Researcher: A lone methionine sits among the leucines and isoleucines of a helical site on our target, a MerR family transcriptional regulator from Bacillaceae.

The target sequence is: MVYKIGELAKEVGVSKRTIDYYTNLGLLEPQRSESGHRFYNEASLETLKFIEQCKSIHLPLQEIKEILNKKKTAMVESQSIAPLTEEVTVHMNQLQNDLSQLKFLLENLTLEQKQNIIRQLTSQSSELIQTLQSFIL

The starting minibinder, 92 residues long, is: MTPKERARELISEALRLIKEVEGAGDDVELRRELIRVEAEAIEATKARLAEEDVSRFDAPILRLIIVLLEIMREGTVADVIEIERRQRRRRQ

Backbone model:
Amino acid sequence: MVYKIGELAKEVGVSKRTIDYYTNLGLLEPQRSESGHRFYNEASLETLKFIEQCKSIHLPLQEIKEILNKKKTAMVESQSIAPLTEEVTVHMNQLQNDLSQLKFLLENLTLEQKQNIIRQLTSQSSELIQTLQSFIL
Amino acid sequence: MTPKERARELISEALRLIKEVEGAGDDVELRRELIRVEAEAIEATKARLAEEDVSRFDAPILRLIIVLLEIMREGTVADVIEIERRQRRRRQ
């Protein structure tokens, strides 16, 4: 949902001049239409409501700005971690499937053939278990 | 003890025994103990995986740990078989 400056002002109960002031300070980030008119998104509405709440308890504007900057940094860091976590999960599922297939194929091998393959894997398996254990145990 | 705590304890014990075995030459009895602990760790990890509170992120990790332990136990068993075969040949 998007708001023209007048609509945003009405929704929160502040003047257009107040919204311009916050925009000039960098606390609100407007977008522009194809015709060049400024509009504000839902995130701007929530930010404006937050600013007004902080002002009602007499928090200085510089402290409000610092809080908003910390929120922005934390959100960016969280967005970076989530895709990496999902990618790692996909790879773990793929590895588990591959190892299960390998285990099944080992049943058809001689003991000597099994020992060569299993010795090759044992050190890597021990190290991987140590890493995995630290995440969940 | 909870299934999670039991799994953690048994996995840690298996990893410690694996390192002891590396320094133990042909110690069959230590390897037999490792085989037992590996089996117990597998079953404890399966019991943990079966619990209702296991998250969708933890489940693939637990499944991967299970298959890795199963492969390692097969390796320990194979080692015992080979050591005992060599010892029988020396006595002949």

Modeller: The binder meets that site with its first and third helices. All structures and binding effects discussed here are computed, not measured.

Researcher: What does Glu82 to Leu do in the binder's third helix?

Modeller: Glu82 only grazes target Gln115. The variant is predicted to bind far better and becomes the baseline. Leucine rests against target Leu111, Glu112 and Gln115, probably covering their nonpolar surfaces while removing a negative charge near Glu112.

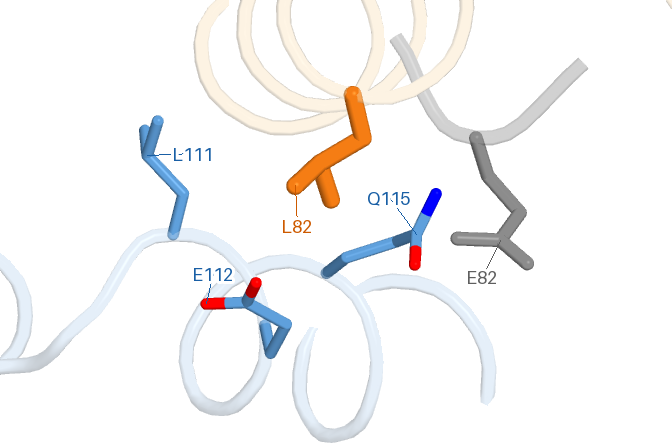
Glu82 to Leu, with the old side chain gray, the new one orange, and target Leu111, Glu112 and Gln115 blue. These views use one predicted model apiece and draw its polar contacts as dashes; the text goes by what most predictions agree on, which may be fewer bonds.

Researcher: What about Leu62 to Arg, Ile65 to Met and Leu82 to Phe together?

Modeller: Leu62 touches target Ile136, Ile65 touches target Leu132, and Leu82 holds the patch just described. This combination underperforms in silico and is dropped. Arginine only skims Ile136, methionine adds target Gln133 and Ile136, and phenylalanine loses Glu112. Poorer packing at binder positions 62 and 82 may contribute, but neither is isolated.

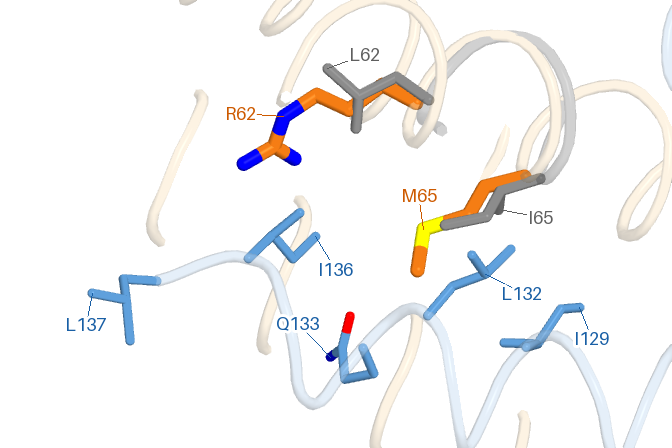
Ile65 to Met and Leu62 to Arg beside target Leu132, Gln133 and Ile136.

Researcher: And Lys4 to Phe, Ile11 to Asn and Gly75 to Leu?

Modeller: From the first helix, Lys4 meets target Leu137 and Ile11 meets target Gln133; from the third, Gly75 brushes target Ile118. The variant is inferior to the baseline by the score. Phenylalanine adds target Ile136 and leucine reaches target Leu106, Ile118 and Leu121, while asparagine makes only faint contact. Losing Ile11 may outweigh the added packing.

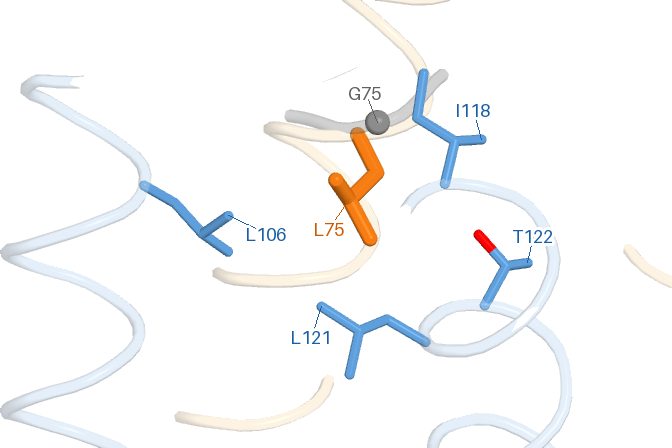
Gly75 to Leu among target Leu106, Ile118 and Leu121.

Researcher: How do Leu15 to Asn, Asp58 to Phe and Leu82 to Gln fare?

Modeller: Leu15, in the first helix, lies against target Ser126, Ile129 and Gln130, Asp58 against target Ile136, and Leu82 against the Leu111 patch. This design is predicted to bind far worse. Asparagine scarcely reaches its neighbours, phenylalanine keeps Ile136, and glutamine hydrogen-bonds to Gln115 but loses Glu112. Making two packing leucines polar is the likely cost.

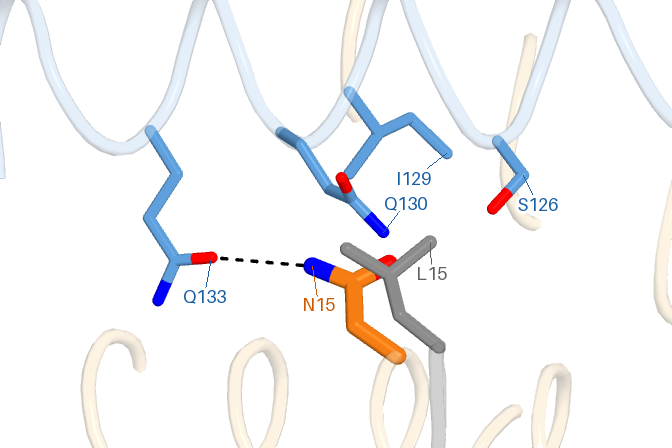
Leu15 to Asn near target Ser126, Ile129 and Gln130.

Researcher: What happens with Ile61 to Ala alone?

Modeller: Ile61, in the third helix, contacts target Met92, Leu132 and Ile136. Alanine outperforms it in silico and joins the baseline. It keeps Met92 and Ile136, and farther along, binder Glu74 gains a salt bridge to target Lys114. Perhaps the smaller, helix-favoring residue lets the helices settle together more comfortably.

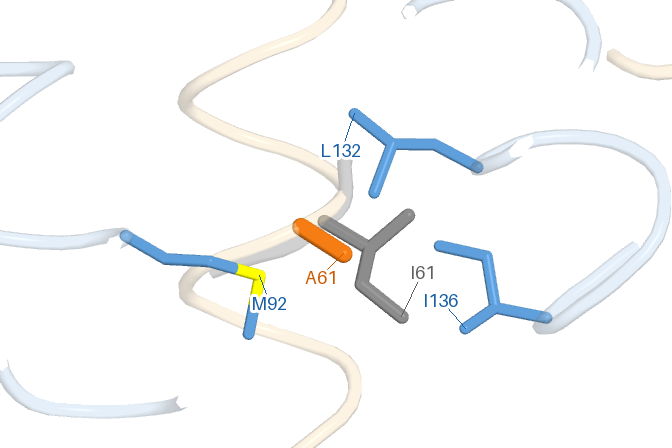
Ile61 to Ala with target Met92, Leu132 and Ile136.

Researcher: What about Asp79 to Lys?

Modeller: Asp79 hydrogen-bonds to target Gln115 and forms a salt bridge with target Arg119. Predicted binding is about the same, so aspartate stays. Lysine touches Gln115 without either bond, suggesting that those bonds contribute little overall.

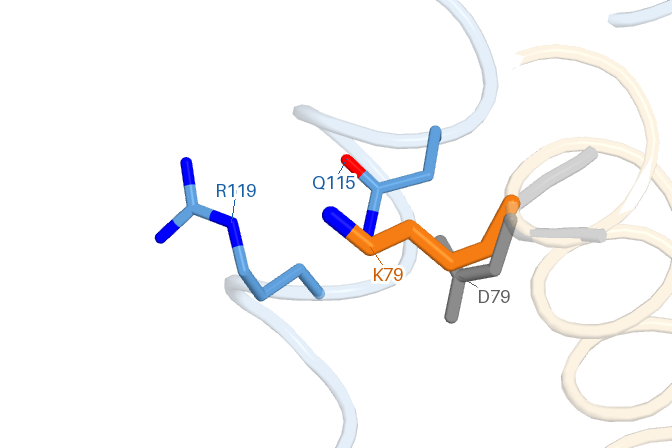
Asp79 to Lys beside target Gln115 and Arg119.

Researcher: And Leu15 to Arg, Pro60 to Val and Glu74 to Arg?

Modeller: Leu15 covers the patch around target Ile129, Pro60 touches target Met92 and Asn93, and Glu74 pairs with target Lys114 near target Glu107. By the score, this trial is inferior. Arg15 hydrogen-bonds to target Ser126 and Gln130 but leaves Ile129, while valine keeps proline's partners. Arg74 pairs with Glu107 but approaches the target's positive Lys103. The new polar bonds may not repay the lost packing and the Lys114 bridge.

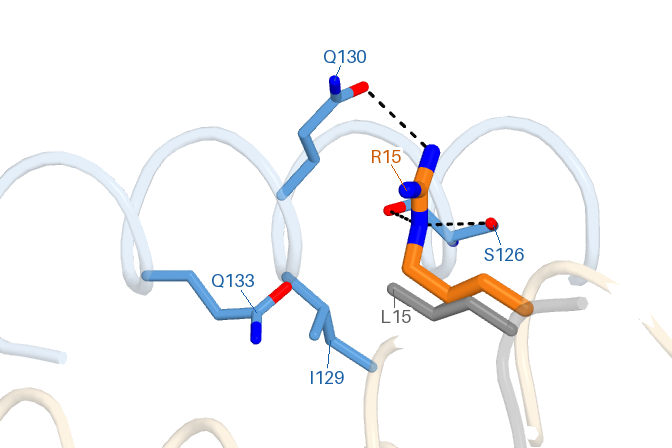
Leu15 to Arg near target Ser126, Ile129 and Gln130.

Researcher: How does Phe57 to Ser compare?

Modeller: Phe57, early in the third helix, leans on target Ser56 and Thr85. The two are about level in silico, and the baseline stands. Serine has no lasting target contact, so the ring seems dispensable in this design.

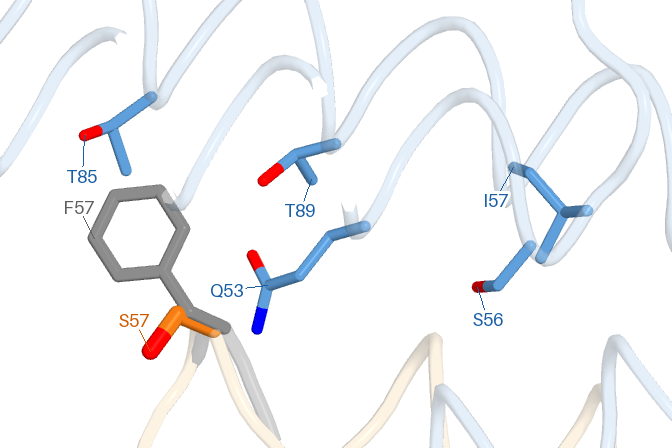
Phe57 to Ser with target Ser56, Thr85 and Thr89.

Researcher: What does Ile71 to Leu do?

Modeller: Ile71, midway along that helix, touches target Leu99, Lys103 and Ile118. The variant is predicted to bind about as well and is not kept. Leucine retains only Lys103, while binder Ala78 gains target Leu111, possibly compensating.

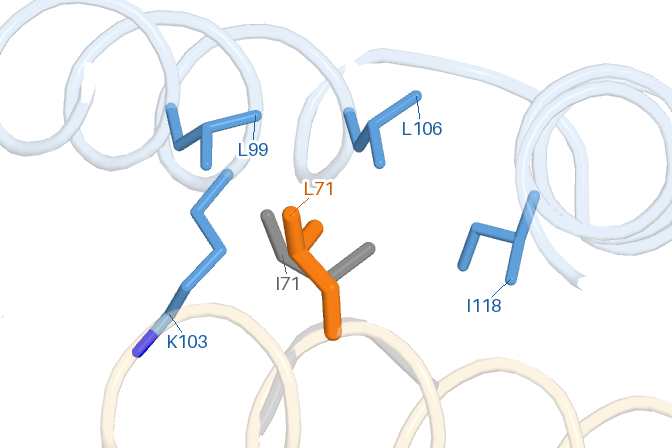
Ile71 to Leu among target Leu99, Lys103 and Ile118.

Researcher: And Phe57 to Leu?

Modeller: The baseline's ring still rests on target Ser56 and Thr85. The score hardly changes, so phenylalanine remains. Leucine holds only Thr85; like serine, it suggests a tolerant position.

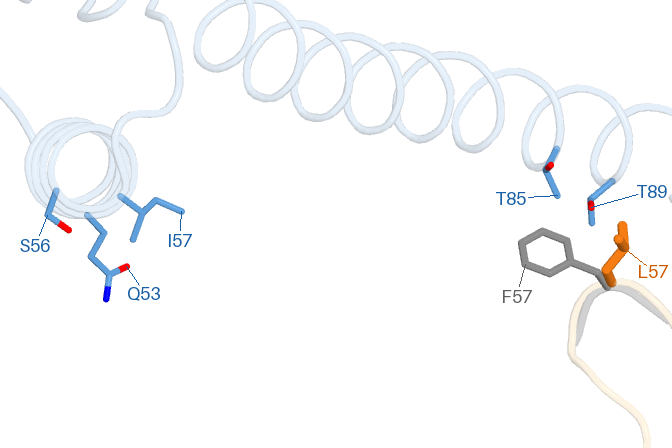
Phe57 to Leu with target Ser56, Thr85 and Thr89.

Researcher: What about Asp79 to Tyr?

Modeller: This replaces the aspartate bonded to target Gln115 and Arg119. The variant performs much like the baseline in silico and is set aside. Tyrosine lies against Gln115 without those bonds, again implying that the negative charge is optional.

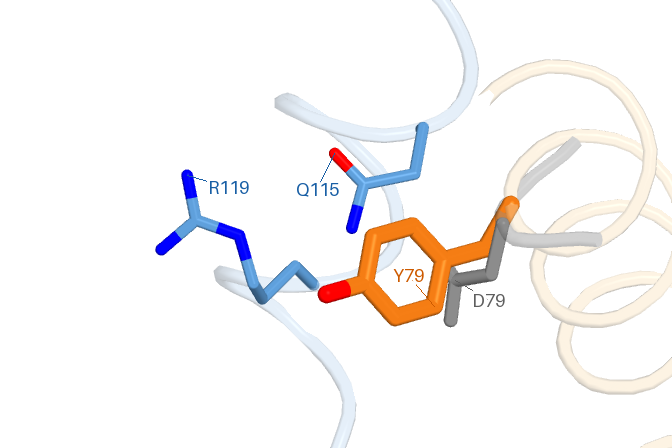
Asp79 to Tyr beside target Gln115 and Arg119.

Researcher: How do Arg8 to Ile, Leu15 to Phe and Phe57 to His fare?

Modeller: Arg8 touches target Leu137, Leu15 the target's Ile129 patch, and Phe57 target Ser56 and Thr85. Together the mutations are far inferior by the score. Isoleucine and phenylalanine keep the old partners, while histidine only brushes the target, so contacts explain little. Since position 57 tolerates other changes, suspicion leans toward the first-helix mutations.

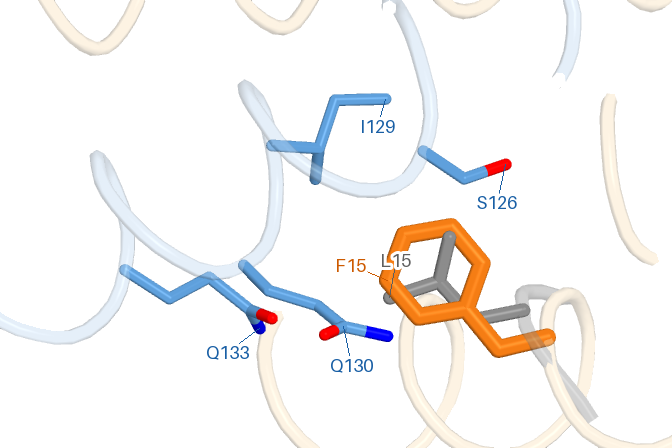
Leu15 to Phe near target Ser126, Ile129 and Gln130.

Researcher: What happens with Ile81 to Tyr?

Modeller: Ile81 sits against target Leu111. Predicted binding is essentially unchanged, and isoleucine stays. Tyrosine keeps that contact, and binder Arg85 gains a salt bridge to target Glu112. There appears to be room for a ring, but no reward.

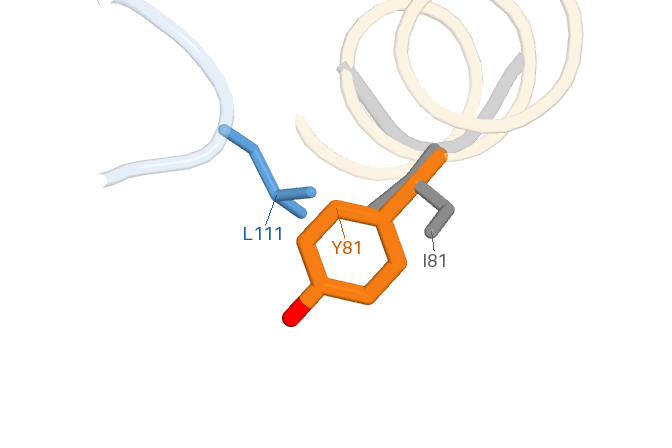
Ile81 to Tyr beside target Leu111.

Researcher: And Pro60 to Ala, Met72 to Leu and Ala78 to Val?

Modeller: Pro60 touches target Met92 and Asn93, Met72 meets target Thr122 and Ser125, and Ala78 grazes target Leu111 and Gln115. This design is predicted to bind better, and all three mutations enter the baseline. Alanine keeps Met92, leucine keeps both partners, and valine nestles against target Leu111, Lys114 and Gln115. Binder Phe57 also gains target Val88, Met92 and Ile136. Removing a helical proline and filling space at position 78 could both help, but their shares are unknown.

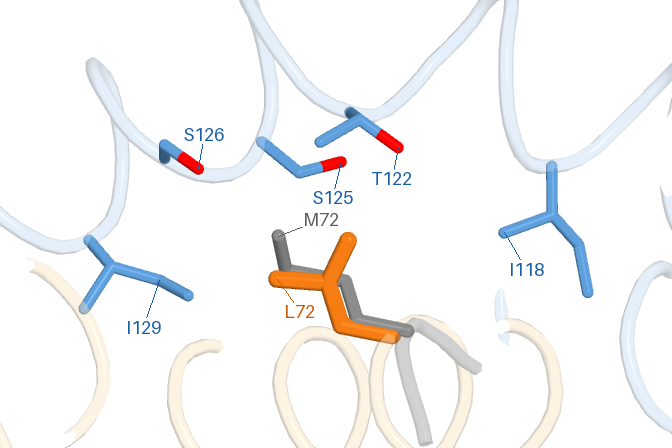
Met72 to Leu with target Thr122, Ser125 and Ile129.

Researcher: How does Asp58 to Glu compare?

Modeller: Asp58 contacts target Ile136. The score shows a near tie, leaving the baseline as it is. Glutamate keeps the same charge and partner, so its extra length probably adds little.

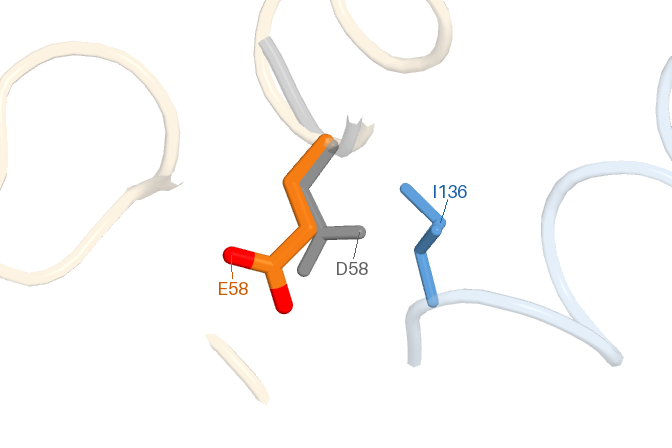
Asp58 to Glu beside target Ile136.

Researcher: What about Lys4 to Met, Leu69 to Phe and Ile71 to Arg?

Modeller: Lys4 touches target Leu137, Leu69 target Ile129, and Ile71 target Leu99, Lys103 and Ile118. In silico, the set underperforms. Methionine and phenylalanine keep the old partners. Arginine hydrogen-bonds to the Leu99 backbone but gives up packing against Leu99 and Ile118, and binder Glu70 and Glu74 lose their salt bridges. A positive charge beside Lys103 is a plausible cause.

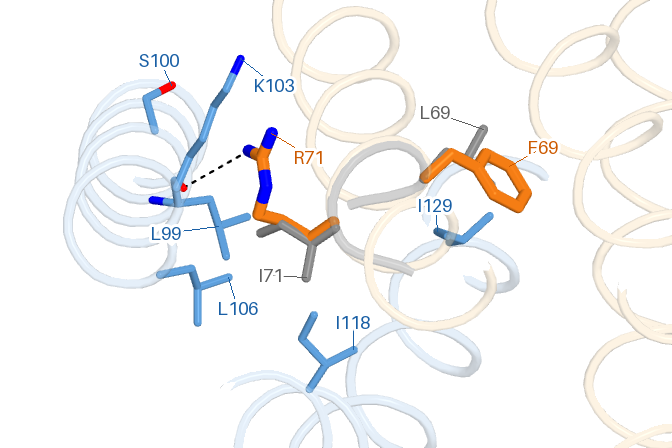
Ile71 to Arg and Leu69 to Phe with target Leu99, Lys103, Ile118 and Ile129.

Researcher: And Val78 to Ile?

Modeller: Val78 contacts target Leu111, Lys114 and Gln115. The variant is predicted to bind about equally, so valine stays. Isoleucine meets the same residues, suggesting that valine already fills the useful space.

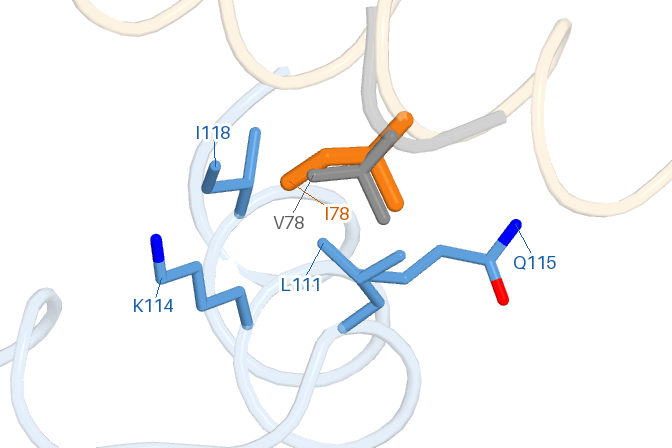
Val78 to Ile among target Leu111, Lys114 and Gln115.

Researcher: What do Leu64 to Lys, Ile65 to Met and Val67 to Arg do?

Modeller: Leu64 lies among target Met92, Leu95, Gln96 and Leu132; Ile65 also touches Leu132, and Val67 meets target Gln96 and Leu99. This variant underperforms by a wide margin in silico. Lysine keeps only Met92 and Leu95, arginine trades its packing for a hydrogen bond to target Ser100, and methionine spreads to target Gln133, Ile136 and Leu137. Binder Phe57 and Ala60 both lose Met92. Placing charges on this largely nonpolar surface is probably costly, though methionine may share the blame.

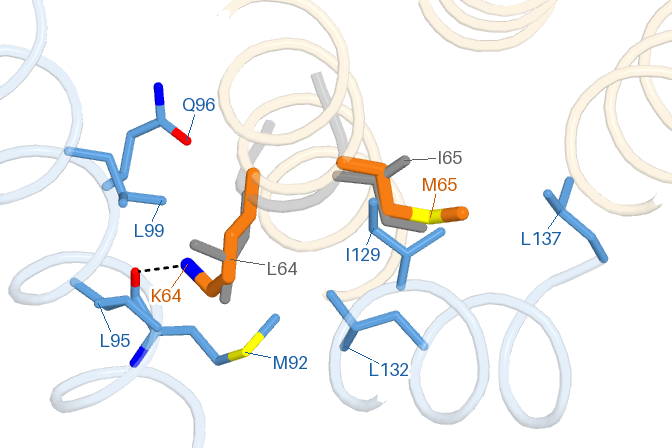
Leu64 to Lys and Ile65 to Met with target Met92, Leu95, Gln96 and Leu132.

Researcher: Which design ranks highest overall?

Modeller: The one carrying Glu82 to Leu, Ile61 to Ala, Pro60 to Ala, Met72 to Leu and Ala78 to Val. It is predicted to bind far better than the start, and its interface is modelled with confidence.

Its sequence is: MTPKERARELISEALRLIKEVEGAGDDVELRRELIRVEAEAIEATKARLAEEDVSRFDAAALRLIIVLLEILREGTVVDVILIERRQRRRRQ

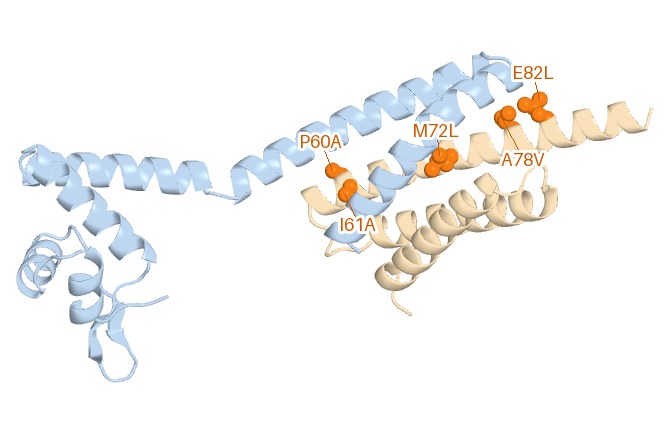
The final complex, with the target pale blue, the binder pale orange, and side chains that differ from the start as orange spheres.

Researcher: So what does this target want from a binder?

Modeller: The predictions favor a long helix with a mostly aliphatic face. The clearest evidence, from single mutations, supports leucine at binder position 82 against target Leu111, and a small alanine at 61 against target Met92 and Ile136. Binder Ala60, Leu72 and Val78 are favored as a group, with isoleucine comparable at 78.

Binder Leu64, Ile65, Val67, Leu68 and Ile71 form the modelled core, with leucine also acceptable at 71, while Ile11 and Leu15 add packing from the first helix. Their importance is inferred from contacts and combined mutations, so it is less certain. Positions 57, 58, 79 and 81 accept the single changes tried.

The predictions argue against positive charges at 64, 67 and 71, against polar replacements at 11, 15 and 82, and possibly against a ring at 15. Across these trials, designs that trade nonpolar packing for new hydrogen bonds are predicted to bind worse.